# Substitutions in a minibinder against Immunity protein 27

The target is Immunity protein 27 of a Flavobacterium polymorphic toxin system.

Target sequence: MKFNIELKSDENLLIGSWKMDGGKVVVDEVCERIEKLKDNYLKKVTVDKSGWEILYQDPKDKRYWLLFYSNSEYHGGSAPTLKMITQTEVTEKFGLLK

Starting binder sequence: SKIEEIEEELEEVEYLLKYFIKQFKDFKERLKNIQKFIKEAKKEGDKEAAKEYKKRYKQGKKYYKEIEDAIKELEKEYKKLKKKLKKQ

Backbone model:
Amino acid sequence: MKFNIELKSDENLLIGSWKMDGGKVVVDEVCERIEKLKDNYLKKVTVDKSGWEILYQDPKDKRYWLLFYSNSEYHGGSAPTLKMITQTEVTEKFGLLK
Amino acid sequence: SKIEEIEEELEEVEYLLKYFIKQFKDFKERLKNIQKFIKEAKKEGDKEAAKEYKKRYKQGKKYYKEIEDAIKELEKEYKKLKKKLKKQ
């Protein structure tokens, strides 16, 4: 079954989470799903100048997805977030794509 | 059984190690790129850009350390489970 390696039309935000507590490391299924999506499904388009935000495109519906890591002092910042962004946001953040 | 339980825990730890090692490599590459941008900004005399990239570098080093600590903890758990398995 490959249902969890594609994005549904009504999905627009995937927030991964992992933690280390008392020597136990736990990674949630959203982290795992984001890893599979970026490796096996999404097409990498470009990366921002800082190297921390990566633009992907869904090859089926052509929606754009931004991969970034939280800057929040609250969570620790190494867990991934994958967020659908509009064409206007793509242009604002990355300029005109080729 | 206890052996099966320990083996399942080992598989989980091995999976998590693979996950974090991949993240570790990705973040290491991103940090190298930021260092390059810091050097380029300094060469161009763009002190504000260099300052901003240094902030991003410092934050990225913090994330890199979190991943490294996770790997170290998982390696300790791996060794502990291997010893447990030998006792069975």
């Amino acid at each position: 079954m490959k249902f969890n390696i594609e994005l549904k039309s009504d999905e627009n935000l995937l927030i991964g989470s992992w933690k280390m507590d008392g020597g136990k490391v736990v990674v949630d299924e959203v982290c795992e799903r984001i890893e599979k999506l970026k490796d096996n499904y999404l097409k990498k388009v470009t990366v921002d100048k800082s190297g921390w935000e990566i633009l992907y495109q869904d090859p089926k519906d052509k929606r754009y997805w931004l991969l970034f890591y939280s800057n929040s002092e609250y969570h620790g910042g190494s867990a991934p977030t994958l967020k659908m962004i509009t064409q206007t946001e793509v242009t604002e953040k990355f300029g005109l794509l080729k | 059984s206890k052996i099966e339980e320990i083996e399942e825990e080992l598989e989980e730890v091995e999976y998590l190690l693979k996950y974090f090692i991949k993240q570790f490599k990705d973040f290491k590459e991103r940090l190298k790129n930021i260092q390059k941008f810091i050097k380029e900004a300094k060469k161009e005399g763009d002190k504000e850009a260099a300052k901003e990239y240094k902030k991003r570098y410092k934050q990225g080093k913090k994330y890199y350390k979190e991943i490294e600590d996770a790997i170290k903890e998982l390696e300790k758990e791996y060794k502990k489970l291997k010893k447990k398995l030998k006792k069975q």

All structures and outcomes are computational predictions, and none has been confirmed by experiment.

## Step 1

The binder receives E66D, A70L, E73D and L74E. On the target, the original residues touch W18, M20, G23 and V25. Together the substitutions give a worse predicted binder. Binder L70 keeps its contacts, but D66 and D73 largely withdraw, and E74 trades target V25 for a salt bridge to target K24. Lost packing probably outweighs the new charge pair.

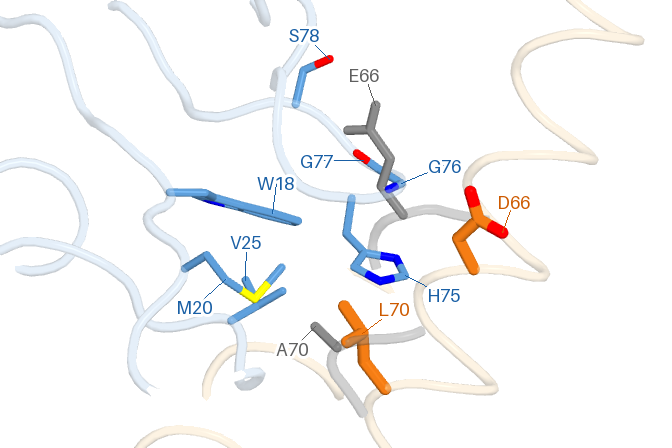
A70L and E66D near target W18, M20 and V25, with old side chains gray, new ones orange and target residues blue. Dashes in these pictures mark polar contacts in a single prediction; the discussion ignores those that don't recur across predictions.

## Step 2

F37L, R56L, D69V and E73K replace binder residues beside target K49, W52, M20 and G23. With these in place, predicted binding is about the same as for the starting design. Binder L37 and L56 retain target K49 and W52, respectively, while V69 and K73 both meet target M20, suggesting that comparable packing survives.

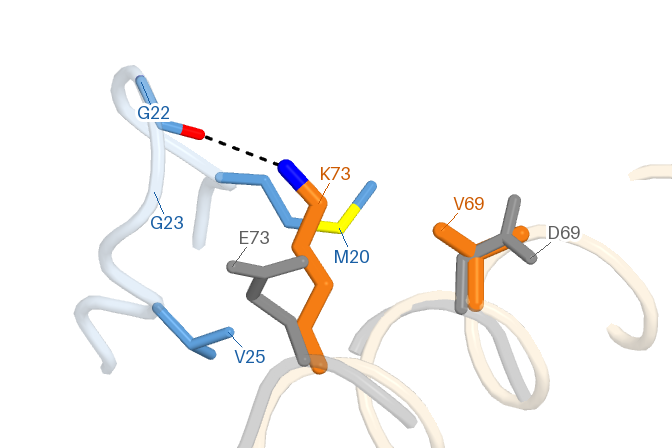
E73K and D69V beside target M20, G23 and V25.

## Step 3

The binder takes Y15A, F27M, R30S and L74F. Its Y15 touches target E32, F27 and R30 lie against target W52 and Y69, and L74 meets target V25. The resulting complex is predicted to be far less stable. No reliable binding arrangement emerges, so contacts cannot explain the loss.

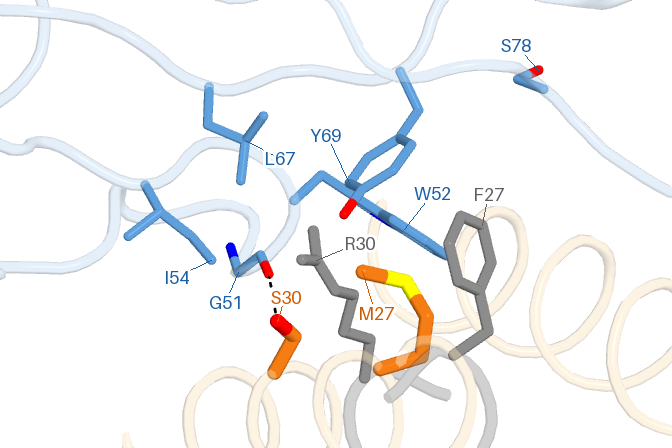
R30S and F27M near target W52 and Y69.

## Step 4

Y15K replaces a binder ring resting on target E32. The prediction is essentially no change in binding. The lysine forms a salt bridge with that glutamate, which may compensate for the ring's packing.

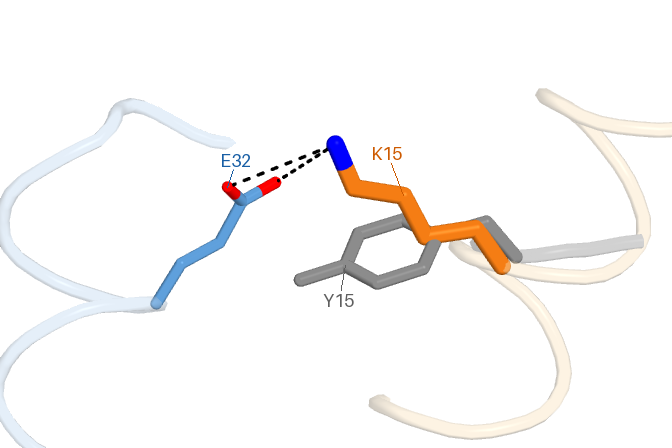
Y15K beside target E32.

## Step 5

K18R and I21R alter binder positions without steady target contacts, while E66I and E73V replace glutamates touching target W18, M20 and G23. Predicted binding is weaker than for the starting design. Both new hydrophobic residues keep and extend their contacts, but binder R30 loses its hydrogen bond to target W52, and binder Y63 leaves that ring. These indirect losses may matter.

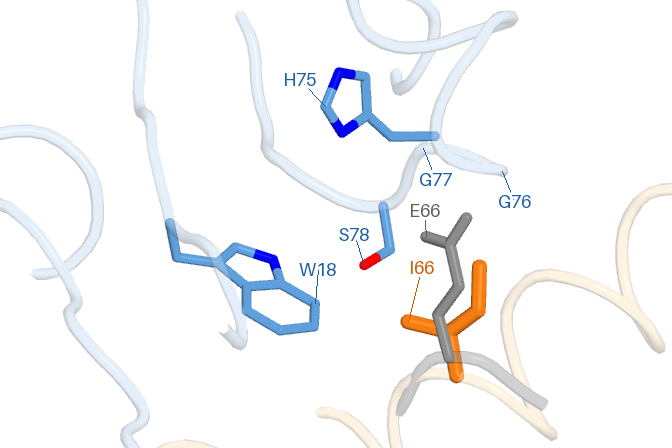
E66I near target W18 and G76.

## Step 6

Y15N, F20Y, E73K and L74S come together. Binder F20 sits against target W18, V25 and V27, and the other three touch target E32, M20, G23 and V25. The complex is expected to be far less stable, and the binder cannot be placed reliably. Adding polar groups against a hydrophobic patch is a plausible cause.

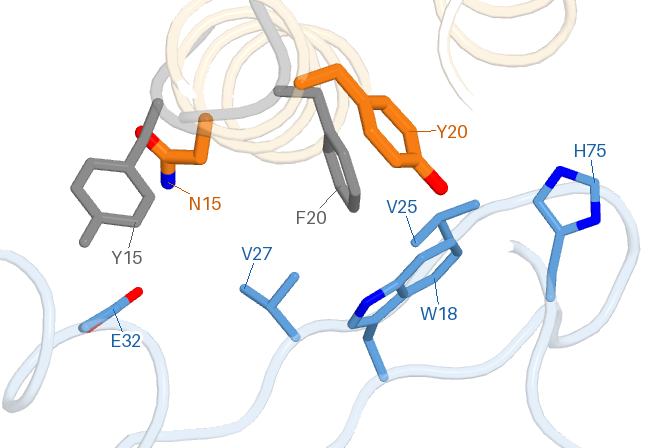
F20Y and Y15N near target W18, V25, V27 and E32.

## Step 7

K79A shortens a binder lysine with no lasting target contact. Predicted binding is essentially unchanged. Alanine also stays clear of the target, which probably explains the indifference. The starting design remains the best so far.

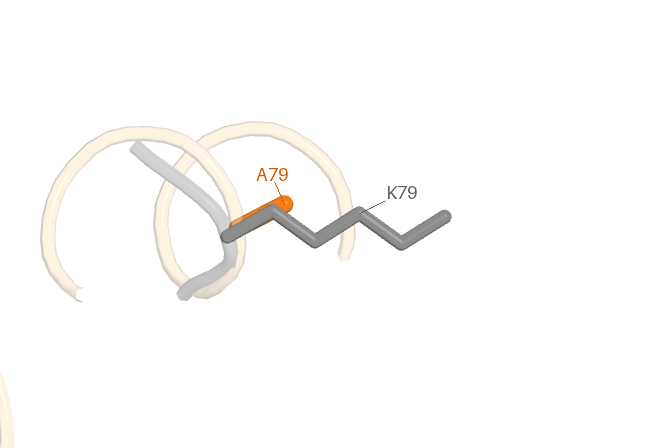
K79A, with no target residue close enough to be drawn.

## Step 8

The binder receives R30T, Y53F, Y63R and A70M. Its R30 touches target W52 and Y69 but lies near the like charge of target K38. Binder Y53 meets target K49 and S50, Y63 meets target W52 and S78, and A70 meets target W18 and V25. With these substitutions, predicted binding is stronger, and all four are carried forward.

Binder M70 additionally reaches target K19 and M20, while R63 lies against target W18, Y69 and S78 and hydrogen-bonds to the S78 backbone. Binder T30 retains target W52, and F53 disengages. Wider packing, the new bond and reduced repulsion could each contribute.

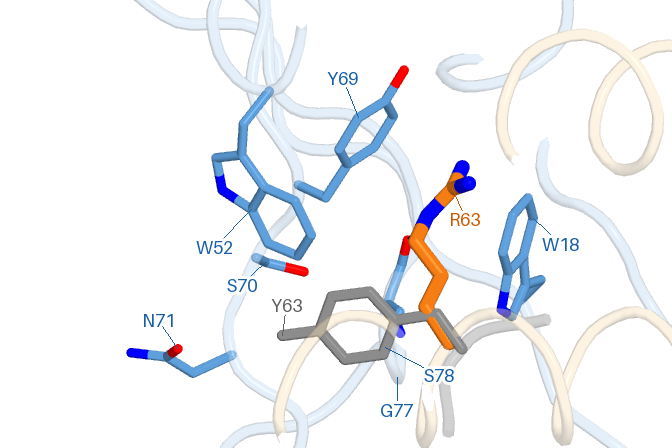
Y63R among target W18, W52, Y69 and S78.

## Step 9

R56Y changes an arginine in the binder's second helix that rests on target W52. The complex is predicted to be more stable, and the substitution is kept. The tyrosine lies against target K49 and S50 and makes a backbone hydrogen bond with W52. Binder L31 and I34 gain contact with that tryptophan, although N33 and F37 lose their loop contacts. The ring seems to fit this loop better.

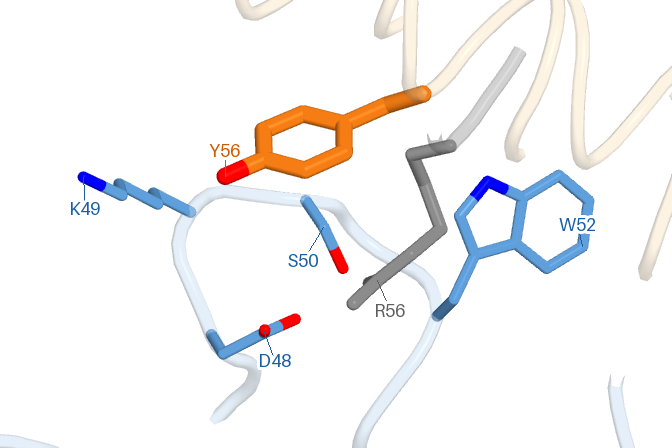
R56Y beside target K49, S50 and W52.

## Step 10

Y15F, K62V, E66N and M70Q follow. Binder Y15 touches target E32, K62 pairs with target E73, E66 now hydrogen-bonds to target W18 and S78, and M70 covers target W18, K19, M20 and V25. The result is a far worse predicted binder with no dependable placement. Disturbed hydrogen bonds and a polar amide on the hydrophobic strands are possible causes.

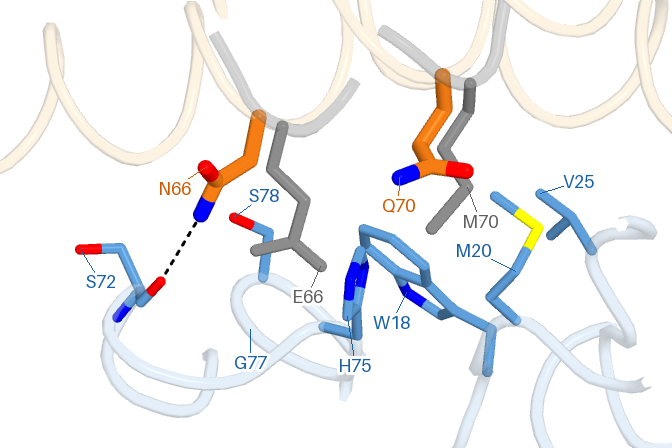
E66N and M70Q near target W18, M20, V25 and S78.

## Step 11

I34L alters a binder residue touching target W52. Predicted binding is about the same as for the best design so far. The similarly hydrophobic leucine keeps that contact and appears interchangeable, although binder D26 loses its salt bridge to target K38.

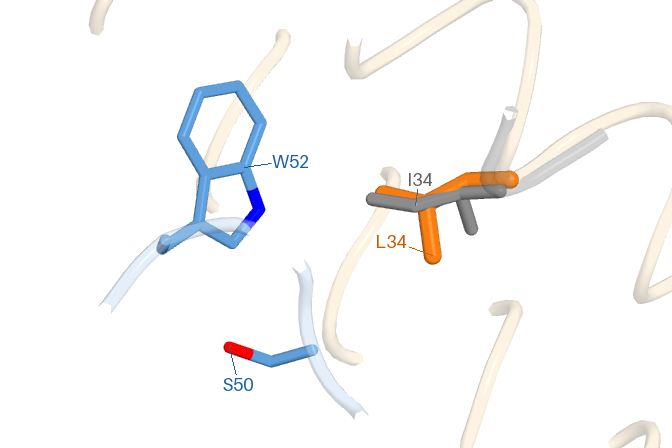
I34L near target S50 and W52.

## Step 12

The binder acquires E5R, D26E, F27T and E73V. Its E5 has no steady contact, D26 pairs with target K38, F27 touches target W52 and Y69, and E73 meets target M20, G23 and V25. The modelled complex is more stable, and all four are retained.

Binder R5 remains uninvolved, E26 keeps the salt bridge despite nearing target E35, and T27 keeps target W52. Binder V73 covers the same nonpolar patch without a charge, which may help. However, E73V also belongs to the unfavorable set in step 5 and is never isolated.

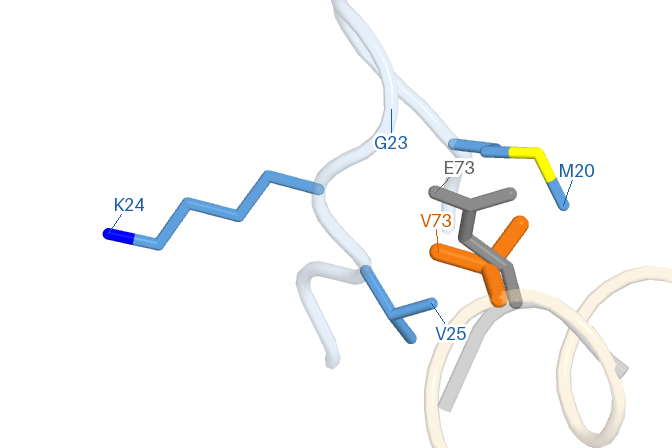
E73V beside target M20, G23 and V25.

## Step 13

T27I, L31W, Y56Q and V73H are combined. The first three binder positions engage the target's K49–W52 loop, and V73 touches target M20, G23 and V25. The set makes a far worse predicted binder. Binder W31 only grazes target W52, Q56 loses target K49, and H73 loses target V25. New hydrogen bonds to target S50 and G23 apparently cannot repay the lost packing.

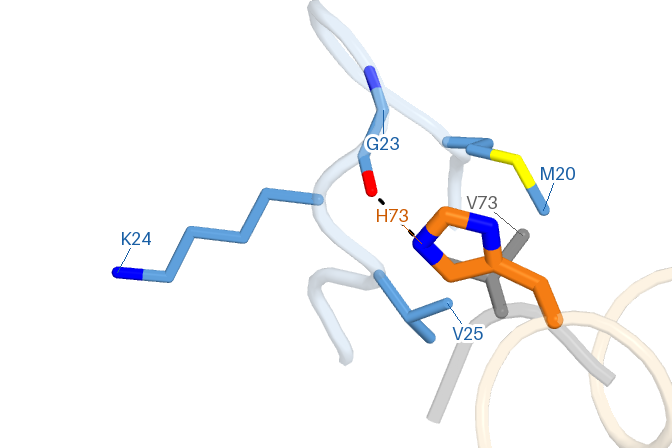
V73H beside target M20, G23 and V25.

## Step 14

The binder takes L16N, K22A, R63K and E66A. Its L16 touches target V27, K22 forms salt bridges with target E35 and D39, and R63 and E66 hydrogen-bond to target S78. Predicted binding is far weaker than for the best design so far. Those bridges and bonds disappear, probably outweighing a new bond from binder N16 to the target V25 backbone.

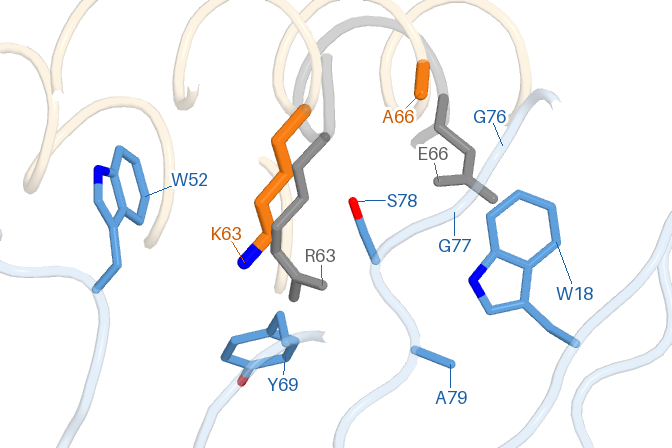
R63K and E66A near target W18, Y69 and S78.

## Step 15

K22R, F53W, Y56Q and R63S alter binder residues facing target E35 and D39, the K49–W52 loop, Y69 and S78. The complex is expected to be far less stable. Binder R22 preserves both salt bridges and W53 meets target S50, but Q56 leaves target K49 and S50, and S63 leaves target Y69. Reduced coverage by these smaller side chains may be responsible.

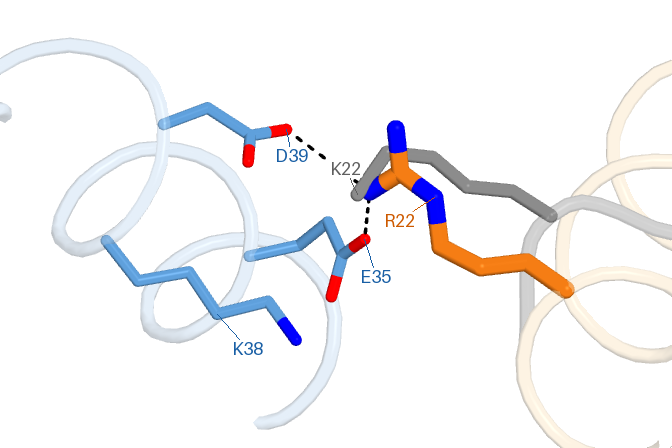
K22R near target E35, K38 and D39.

## Step 16

Y19D, E52A, Y56E and E66A are introduced. Binder Y19 touches target W18, V27 and E35, E52 and Y56 engage target K49, and E66 bonds to target W18 and S78. The outcome is a far worse predicted binder whose position is uncertain. Replacing two interface rings with acids while removing polar partners plausibly costs too many interactions.

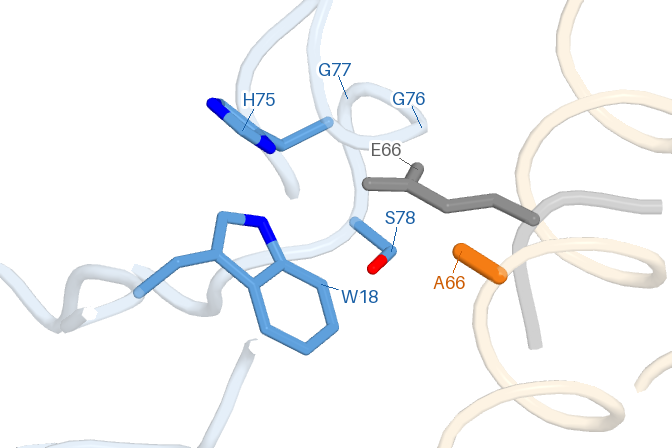
E66A near target W18, G77 and S78.

## Step 17

G60E adds a side chain where the binder only brushes target W52. With it in place, predicted binding is far weaker. The glutamate presses against that tryptophan, while binder T27, T30 and Y19 lose target W52, G51 and V27, respectively. Glycine probably leaves room for the ring, which a larger, charged residue crowds.

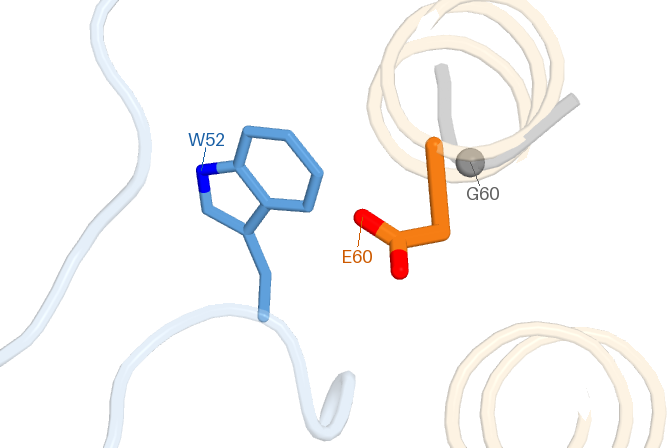
G60E beside target W52.

## Step 18

F53Y restores a hydroxyl to a binder ring that scarcely reaches target K49. The modelled complex is about as stable as before. The tyrosine makes fuller contact with that lysine, apparently to little benefit.

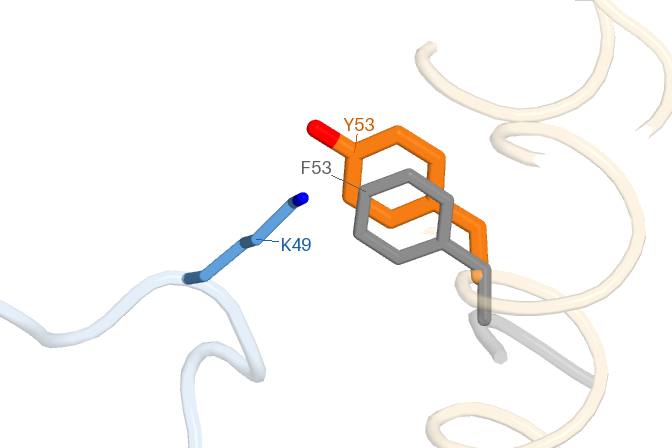
F53Y beside target K49.

## Step 19

R63L replaces the binder arginine that touches target Y69 and bonds to the target S78 backbone. No appreciable change in binding is predicted. Leucine settles against target W18, W52 and Y69, so hydrophobic packing may offset the lost bond. The binder keeps R63.

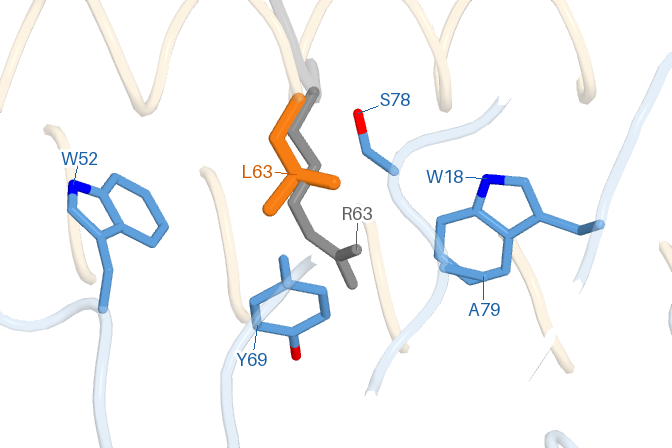
R63L among target W18, W52, Y69 and S78.

## Final design and target preferences

The best design combines steps 8, 9 and 12. It has a confidently modelled interface and is predicted to bind far better than the start.

Final binder sequence: SKIERIEEELEEVEYLLKYFIKQFKETKETLKNIQKFIKEAKKEGDKEAAKEFKKYYKQGKKRYKEIEDMIKVLEKEYKKLKKKLKKQ

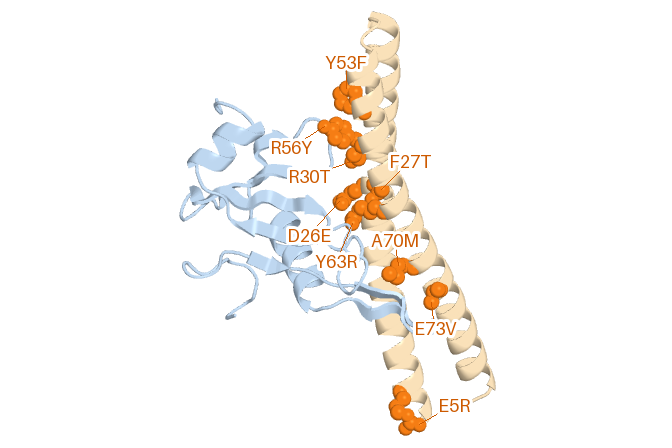
The final complex, with the target pale blue, the binder pale orange and side chains that differ from the start as orange spheres.

The predictions favor hydrophobic cover over target W18, M20, V25 and V27, supplied by binder L16, Y19, F20, M70, V73 and L74. Around the target's K49–W52 loop, they favor tyrosine at binder position 56 and glycine over glutamate at 60, both supported by single substitutions. Binder T27, T30, L31 and I34 complete the packing around target W52.

The favored polar contacts join binder K22 to target E35 and D39, an acid at binder position 26 to target K38, and binder E66 to target W18 and S78. Binder position 63 accepts arginine or leucine, and positions 15, 34, 53 and 79 tolerate the single substitutions tried.

The predictions argue against crowding target W52. They also disfavor making the hydrophobic face more polar or removing binder K22 and E66, although that evidence comes from combined substitutions and does not establish each residue's share.